# A nanobody interface with a KTSC domain-containing protein

## The starting design

The starting design is a nanobody (VHH) modelled against a KTSC domain-containing protein from Sphingomonadaceae. All structures and outcomes described here are computational predictions, not measurements.

Target sequence: MIDRIGYDDDTGILSISFRDSGKYLYHEVPAVIFEAFCQALSAGTFFNERIKDRFRCVRDPERRRFGPNA

Starting nanobody: EVQLVESGGGLVQPGRSLTLSCAASGFTIINKIMGWYRQAPGKQRELVAAILGSRTKYADSVKGRFTISRDNAKNSIYLQMNSLRPEDTALYYCAIRIYERLSSSRYEMYIYWGQGTQVTVSS

Computed backbone of the complex, before any changes:
């Protein structure tokens, strides 16, 4: 489950924070992909179809966090 | 401050209907992606329905039975749940995506969640 998406259009790095799996950095992501991500009705489906396995990915070393949602 | 308050959950028999409500405060829901998610015990949280303007999306398991709607005047979204089944038993959450520009080149999108309302479908 995605909790947060970050994007830096100077570097092309897309960050995705998952509720239970931590934060991942995707490299060389075009801005148009981020813009489409923001408009997708299902962030999870968009991630699986357009992001996963399509861009070089590394795990952010930051500690995993649970969201404030209850 | 952003708040989402769900209501309308309860215990109902199979085949009955419920309407869930999610009232938003601290922002307008206009032009925001909002949705209903659910989490059953021992399962991952899943998208049930999402809405942006007139566009809607539903999980396959609820198509034809559930309808998401929006009332801009009440700053609320709703989930009409018909023909309820025991497998619809879950904690139902309202969510909104909020876009924020942090600088000229940096952007973030946050997902805010309500506290949830329980739906239990049981004989």
């Amino acid at each position: 489950m995605i909790d947060r998406i970050g994007y830096d259009d100077d570097t092309g790095i897309l960050s995705i924070s998952f509720r239970d799996s931590g934060k991942y950095l995707y490299h060389e992501v075009p801005a148009v992909i981020f813009e489409a991500f923001c408009q997708a009705l299902s962030a999870g489906t968009f991630f699986n179809e357009r992001i996963k396995d399509r861009f070089r990915c590394v795990r952010d070393p930051e500690r995993r966090r649970f969201g404030p949602n209850a | 401050e952003v708040q989402l308050v769900e209501s309308g959950g309860g215990l109902v028999q199979p085949g009955r209907s419920l309407t869930l409500s999610c009232a938003a405060s601290g922002f307008t829901i206009i032009n925001k992606i909002m949705g209903w998610y659910r989490q059953a015990p021992g399962k991952q949280r899943e998208l049930v329905a999402a809405i942006l303007g007139s566009r809607t999306k539903y999980a396959d398991s609820v198509k034809g039975r559930f309808t998401i709607s929006r009332d801009n005047a009440k700053n609320s979204i709703y989930l009409q749940m018909n023909s309820l089944r025991p497998e619809d038993t879950a904690l139902y959450y309202c969510a909104i995506r909020i876009y924020e520009r942090l600088s000229s080149s940096r952007y973030e999108m946050y997902i805010y969640w309500g506290q949830g309302t329980q739906v239990t479908v049981s004989s």

Numbering runs sequentially along each chain, without an antibody scheme, and residues belong to the nanobody unless marked as the target's.

CDR3 lies along a target strand, with the backbones of S105, Y107, M109 and I111 hydrogen-bonded to those of target D9, Y7, I5 and D3, respectively. Between them, R106 forms a salt bridge with target D8, while E108 and Y110 meet target R4. Y99 rests against F34 and C38 on a target helix. Just beyond that helix, target residues Q39 to S42 are surrounded by I33, L47, A50, R55, K57 and R97. Framework residues Y37, R45 and W113 cover target M1.

## CDR2 and the strand pairing

The first design carries L52N, at a CDR2 leucine that only grazes target Q39 and L41. The mutation leaves predicted affinity about as it is, and the starting design remains the template, meaning the best design so far and the base for new mutations. Asparagine makes the same marginal contacts, which probably explains the tolerance, although Y37 loses its packing against target M1.

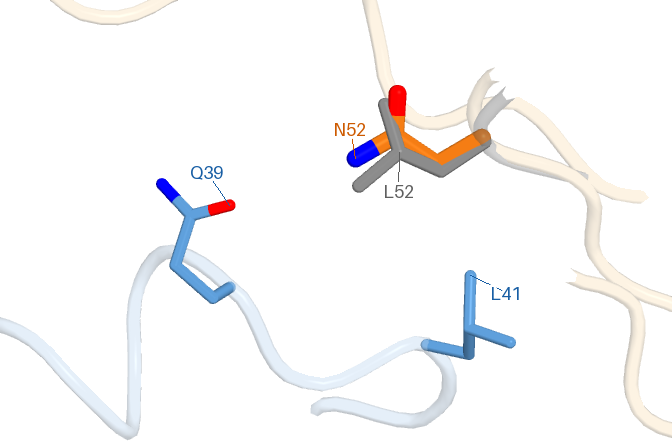
L52N beside target Q39 and L41, with the old side chain in gray, the new one in orange and target residues in blue. In every panel, a dashed line is a polar contact in that particular model; the text goes by what most predictions agree on, which may be fewer bonds.

E108D shortens the CDR3 glutamate that forms a salt bridge with target R4. This variant's predicted engagement with the target fades, so the template is unchanged. Aspartate still makes the bridge. Its shorter reach may impose a poorer geometry, but the contacts alone do not explain the loss.

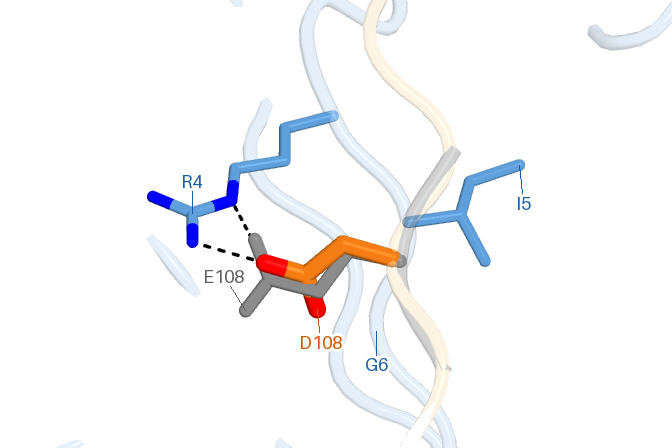
E108D beside target R4, I5 and G6.

A50Y/L52H/S105N changes the alanine lying against target L41, the peripheral CDR2 leucine, and the serine that hydrogen-bonds to target D9 and D10. The binder bearing these mutations is predicted to underperform the template by a wide margin. It cannot be placed on the target with confidence, so its contacts are unknown. Tyrosine at 50 may crowd target L41, though any of the three mutations could contribute.

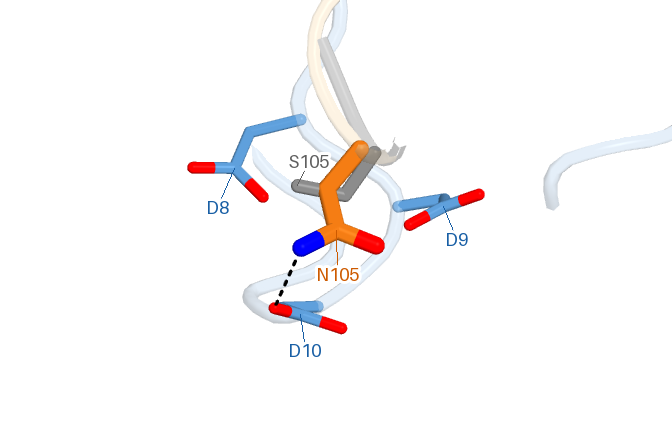
S105N with target D8, D9 and D10.

Y110R replaces a CDR3 tyrosine that lies against target R4. The computed change in binding is an increase, and this design becomes the template. R110 keeps the packing while bringing its positive charge close to that of target R4. Arginines can stack through their flat guanidinium groups, and neighboring acids such as target D3 might offset the repulsion, but the contacts do not establish a cause.

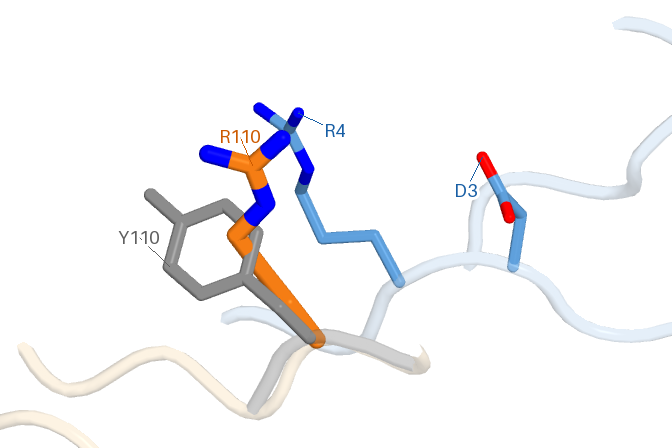
Y110R beside target D3 and R4.

## CDR3 between the strand and the helix

Y99M/M109W/R110E alters the tyrosine on target F34 and C38, the methionine on target I5, and the new arginine on target R4. The variant is dropped, as it is predicted to bind worse. M99 retains only target C38, W109 keeps the strand contacts and reaches target A43, and E110 forms a salt bridge with target R4. Bulk at 109 or removal of R110 may outweigh the new contacts, but the effects are not separated.

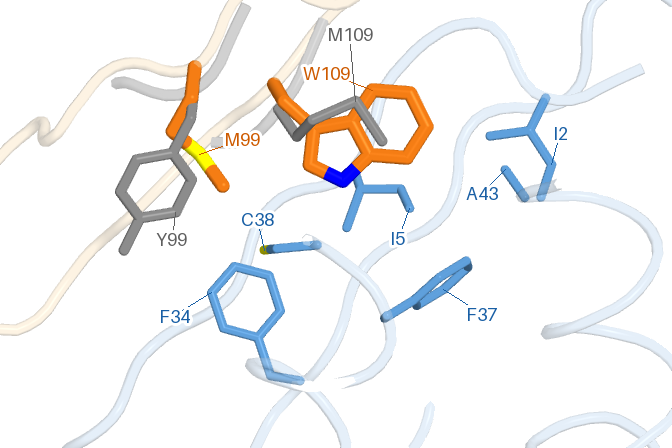
M109W and Y99M with target I2, I5, F34, F37, C38 and A43.

L52N/Y107F/I111Y revisits position 52, removes the hydroxyl from the tyrosine on target F34, and enlarges the isoleucine on target D3. Together the mutations improve predicted affinity, and all three enter the template. F107 adds contact with target D9 and Y111 with target I2, both keeping their backbone bonds, while N52 stays marginal. R97 loses its bond to target L41, and M109 its packing on target I5. Broader coverage by the ring at 111 is a plausible contributor, though it is not isolated here.

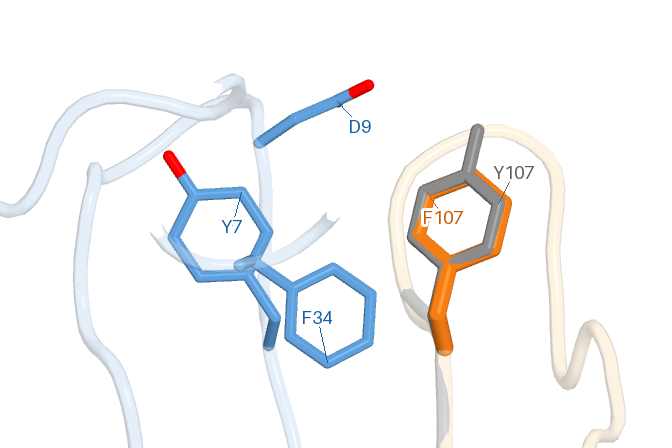
Y107F among target Y7, D9 and F34.

I33V/I51P/E108D trims the CDR1 isoleucine on target Q39 and L41, puts proline at a position that scarcely reaches target L41, and shortens the glutamate paired with target R4. Modelled engagement falls sharply, and the template stands. D108 keeps its salt bridge, but V33 has no stable contact, A50 leaves target L41, and L47 and K57 leave target S42. New contacts from Y37, N52 and R97 do not compensate. Proline may distort the start of CDR2, adding to the cost already seen for E108D.

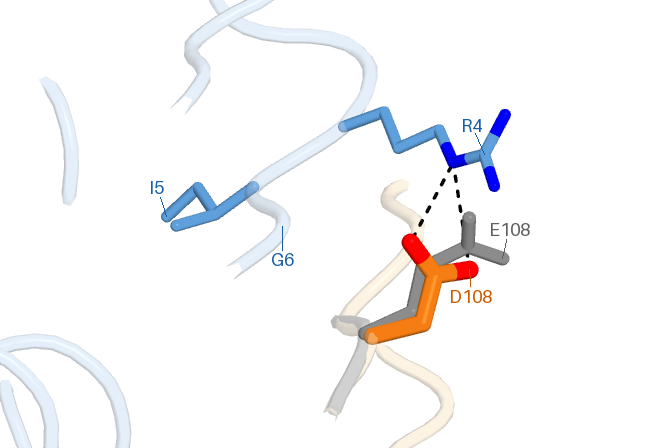
E108D and target strand residues R4, I5 and G6.

Y99L/F107Y/M109A shrinks the tyrosine on target F34 and C38, restores the hydroxyl to the ring between target D9 and F34, and truncates the methionine now resting on target C38. The resulting binder outperforms the template in the predictions and replaces it. L99 and Y107 both contact target F34, A109 keeps just its backbone bond to target I5, and R97 gains a bond to the backbone of target C38. Smaller side chains at 99 and 109 may let CDR3 settle more easily against the helix.

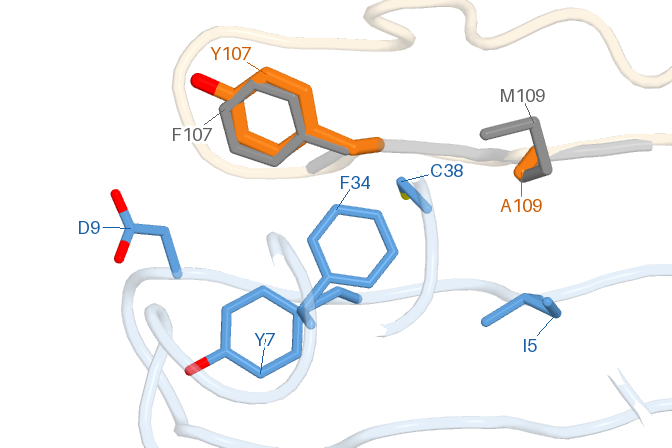
F107Y and M109A with target I5, Y7, D9, F34 and C38.

R55T/L99Y/E108Y replaces the arginine bonded to the backbone of target Q39, the leucine on target F34, and a glutamate that now only skims target R4, I5 and G6. The predicted effect is a large decrease in binding, and none of the mutations is kept. T55 touches target L41 but lacks the hydrogen bond, Y99 lies on target C38, and Y108 packs and hydrogen-bonds with target R4. R97 switches its bond from target C38 to L41, and S105 loses one to target D8. The lost bonds to the helix may account for part of the decline.

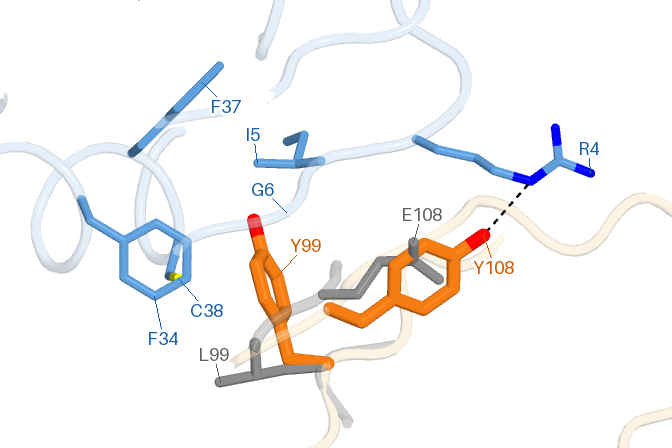
E108Y and L99Y with target R4, I5, G6, F34, F37 and C38.

A50W/L99M/A109E changes the alanine against target L41, the leucine on target F34, and the alanine paired with target I5. This variant is discarded, with far weaker binding expected. No reliable bound arrangement emerges, as in the earlier design with a ring at 50. That parallel suggests limited room beside target L41, although a charge near nonpolar target I5 could also be costly.

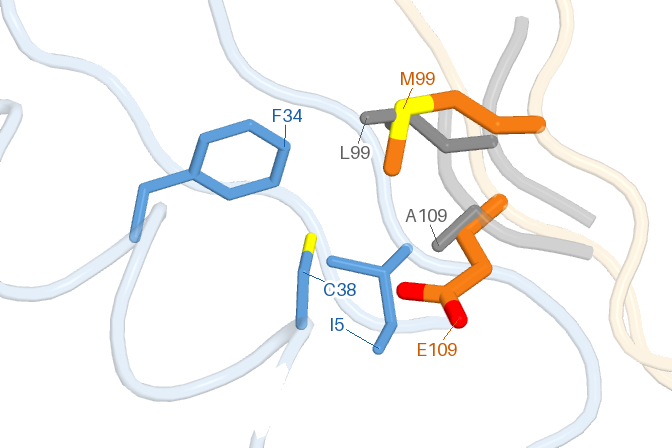
A109E and L99M with target I5, F34 and C38.

## Side chains along the target strand

E108F puts an aromatic ring in place of the glutamate that lightly contacts the strand. It weakens predicted affinity and is not retained. F108 packs against target R4, F66 and G67, so added contact is not sufficient. Since aspartate also does worse, both the charge and the length of glutamate may matter near target R4.

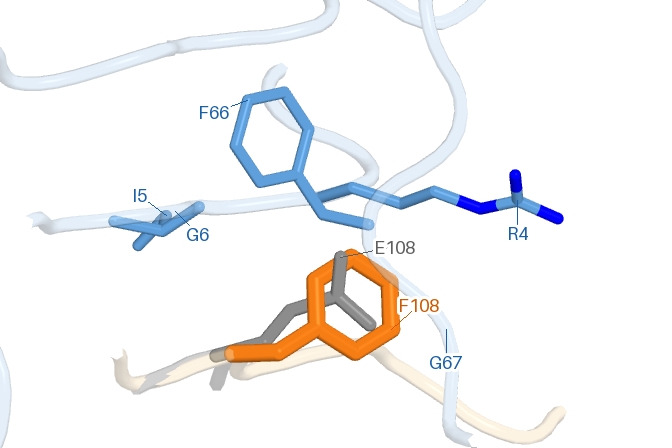
E108F among target R4, I5, G6, F66 and G67.

R106T shortens and neutralizes the arginine lying on target D8. Engagement is expected to remain steady, and the template keeps R106. Threonine rests on the same aspartate, suggesting that a positive charge is dispensable here.

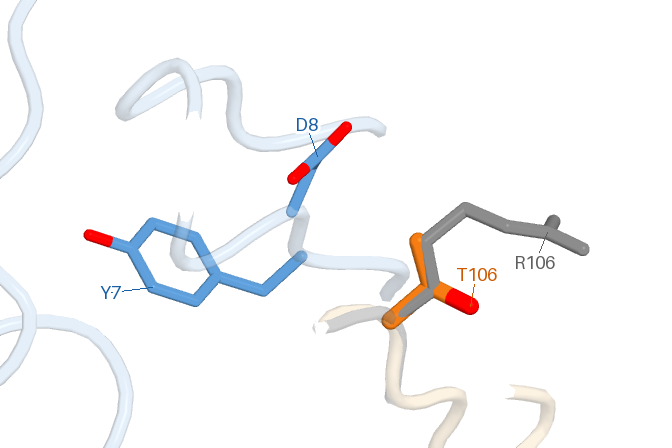
R106T beside target Y7 and D8.

R106T/R110E/Y111I combines that mutation with a charge reversal beside target R4 and removal of the ring on target I2 and D3. The binder bearing all three is computed to underperform the template and is set aside. T106 and I111 preserve the local contacts and E110 forms a salt bridge with target R4. Elsewhere, L99 leaves target F34 and R97 gains a bond to the backbone of target F37. Because R106T alone is neutral, the cost probably arises at 110, 111 or both.

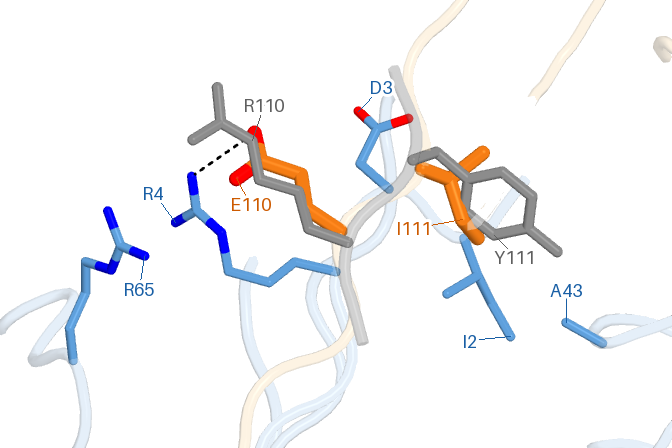
Y111I and R110E with target I2, D3, R4, A43 and R65.

R106Q/R110K/Y111H varies the same positions, which face target D8, R4, and I2 and D3, respectively. There is essentially no change in predicted binding, so the template stays. Q106 adds a hydrogen bond to target D8, K110 sits against target R4, and H111 trades packing for hydrogen bonds to the backbone of target I2 and D3. Keeping a cation at 110 and a ring at 111 may preserve what these positions need.

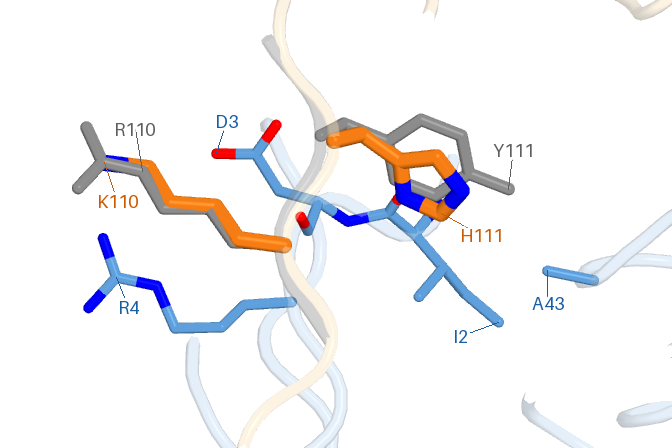
Y111H and R110K with target I2, D3, R4 and A43.

## The target's N-terminal segment and the loop after the helix

K32H/N52L/Y111D changes a CDR1 lysine with no persistent target contact, the asparagine at the edge of target Q39 and L41, and the tyrosine on target I2 and D3. The variant is dropped for weaker predicted binding. H32 and L52 remain peripheral, D111 keeps only its backbone bond, and R97 loses its bond to target C38. Position 111 is the likeliest cause, since aspartate gives up packing and brings a negative charge near target D3.

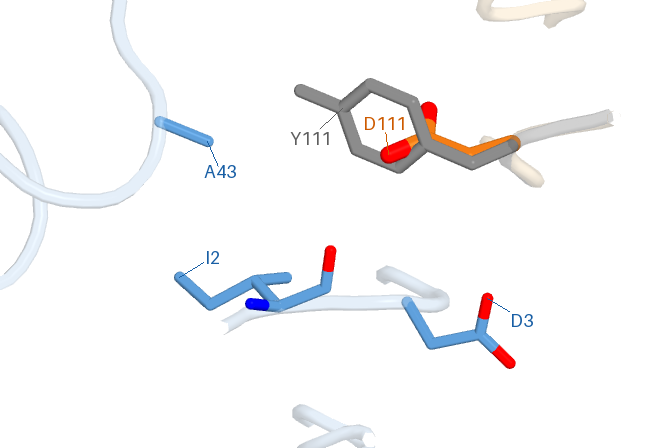
Y111D beside target I2, D3 and A43.

I33V/R110E/Y111D shortens the isoleucine on target Q39 and L41 and makes both residues covering target I2 to R4 acidic. The combination lowers predicted affinity and is not carried forward. V33 loses target L41, and D111 loses both its packing and its backbone bond. These losses apparently outweigh the salt bridge from E110 to target R4, new bonds from N52 to target Q39, and packing of R97 on target C38.

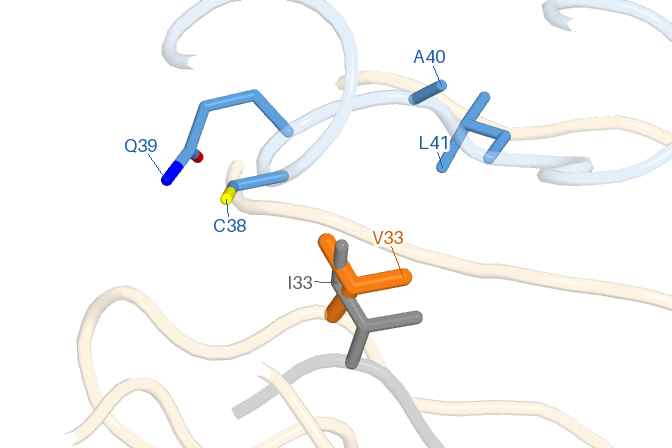
I33V beside target C38, Q39, A40 and L41.

R55Y/R106F/Y107W replaces the arginine on target Q39 and L41, the arginine on target D8, and the tyrosine on target F34. Predicted engagement weakens, leaving the template in place. F106 spreads across target G6, Y7, D8, G67 and P68, and W107 keeps the tyrosine's contacts. Y55, however, loses the bond to target Q39 and hardly reaches target L41. As with R55T, losing this anchor may be responsible, but neither design isolates it.

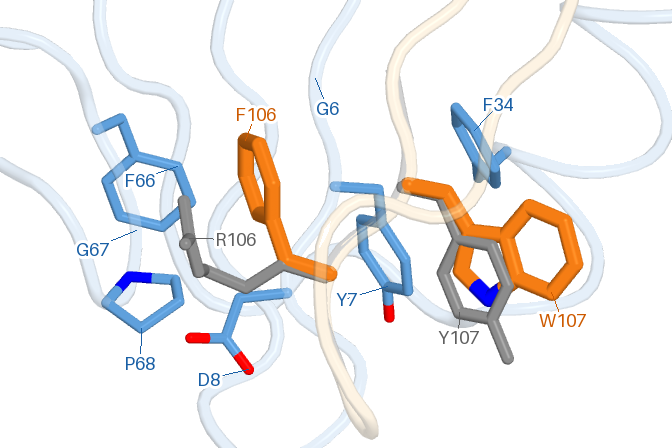
R106F and Y107W with target G6, Y7, D8, F34, F66, G67 and P68.

Y111G removes the side chain that covers target I2 and D3. The glycine-bearing binder is predicted to fall short of the template, so tyrosine stays. The backbone bond to target D3 survives and N52 gains a bond to target Q39, but the packing at 111 disappears. This single mutation supports a role for the side chain, although glycine's flexibility may add to the penalty.

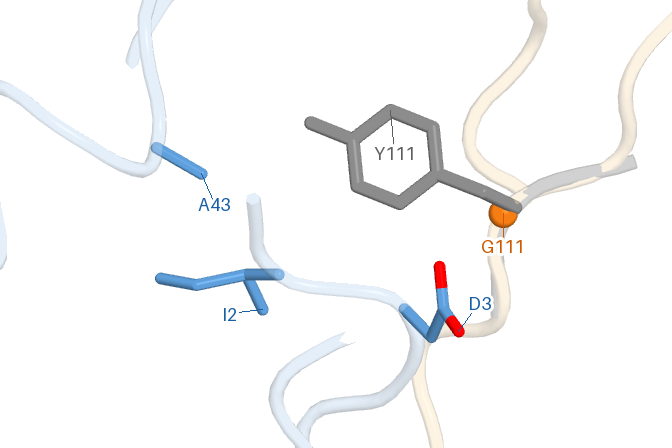
Y111G beside target I2, D3 and A43.

R97Y/R110Y/Y111V replaces the arginine bonded to the backbone of target C38 and A40, the arginine on target R4, and the tyrosine on target I2 and D3. Computed binding shows a large decrease, and the template is retained. Y97 packs and bonds at target A43 instead, Y110 lies on target R4, and V111 keeps only its backbone bond. Arginine suits the exposed carbonyls at a helix end, so its loss at 97 plausibly compounds the reversal of Y110R and the reduced packing at 111.

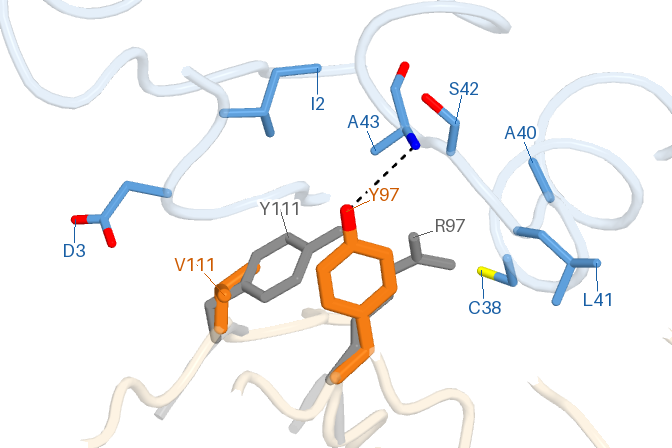
R97Y and Y111V with target I2, D3, C38, A40, L41, S42 and A43.

## The whole interface

The best design is the template established by Y99L/F107Y/M109A. It differs from the start by L52N/Y99L/M109A/Y110R/I111Y, is predicted to bind far better, and has a confidently modelled interface.

Final nanobody: EVQLVESGGGLVQPGRSLTLSCAASGFTIINKIMGWYRQAPGKQRELVAAINGSRTKYADSVKGRFTISRDNAKNSIYLQMNSLRPEDTALYYCAIRILERLSSSRYEARYYWGQGTQVTVSS

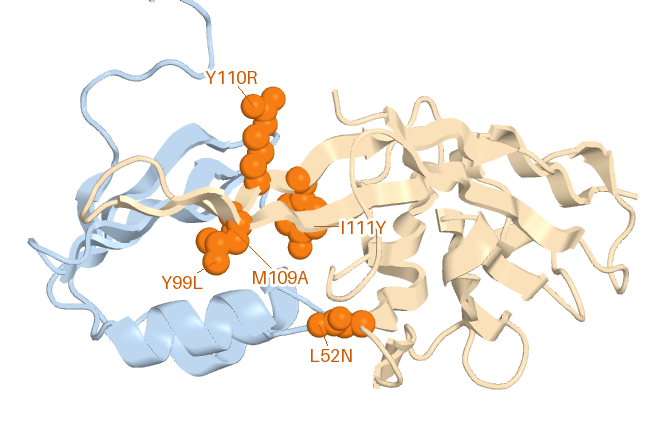
The final complex, with the target in pale blue, the nanobody in pale orange and the side chains that differ from the start as orange spheres.

The predictions favor a CDR3 that pairs with the target strand through the backbones of positions 105, 107, 109 and 111. Along it, single mutations support glutamate at 108, arginine at 110 and tyrosine at 111. Lysine at 110 and histidine at 111 are tolerated in combination, while 106 accepts threonine and 52 accepts either leucine or asparagine. Around the helix and following loop, the evidence comes from combined mutations. It favors leucine at 99 with alanine at 109, an aromatic ring at 107 on target F34, isoleucine at 33 and alanine at 50 against target L41, and arginines at 55 and 97 bonded to the target backbone.

The predictions disfavor designs with large rings at 50, proline at 51, aspartate or aromatic residues at 108, tryptophan or glutamate at 109, or small or acidic residues at 111, though many of these appear only alongside other mutations. Charge matching alone is a poor guide: every design with glutamate at 110 forms a salt bridge with target R4, yet each is predicted to bind worse than its arginine-bearing template.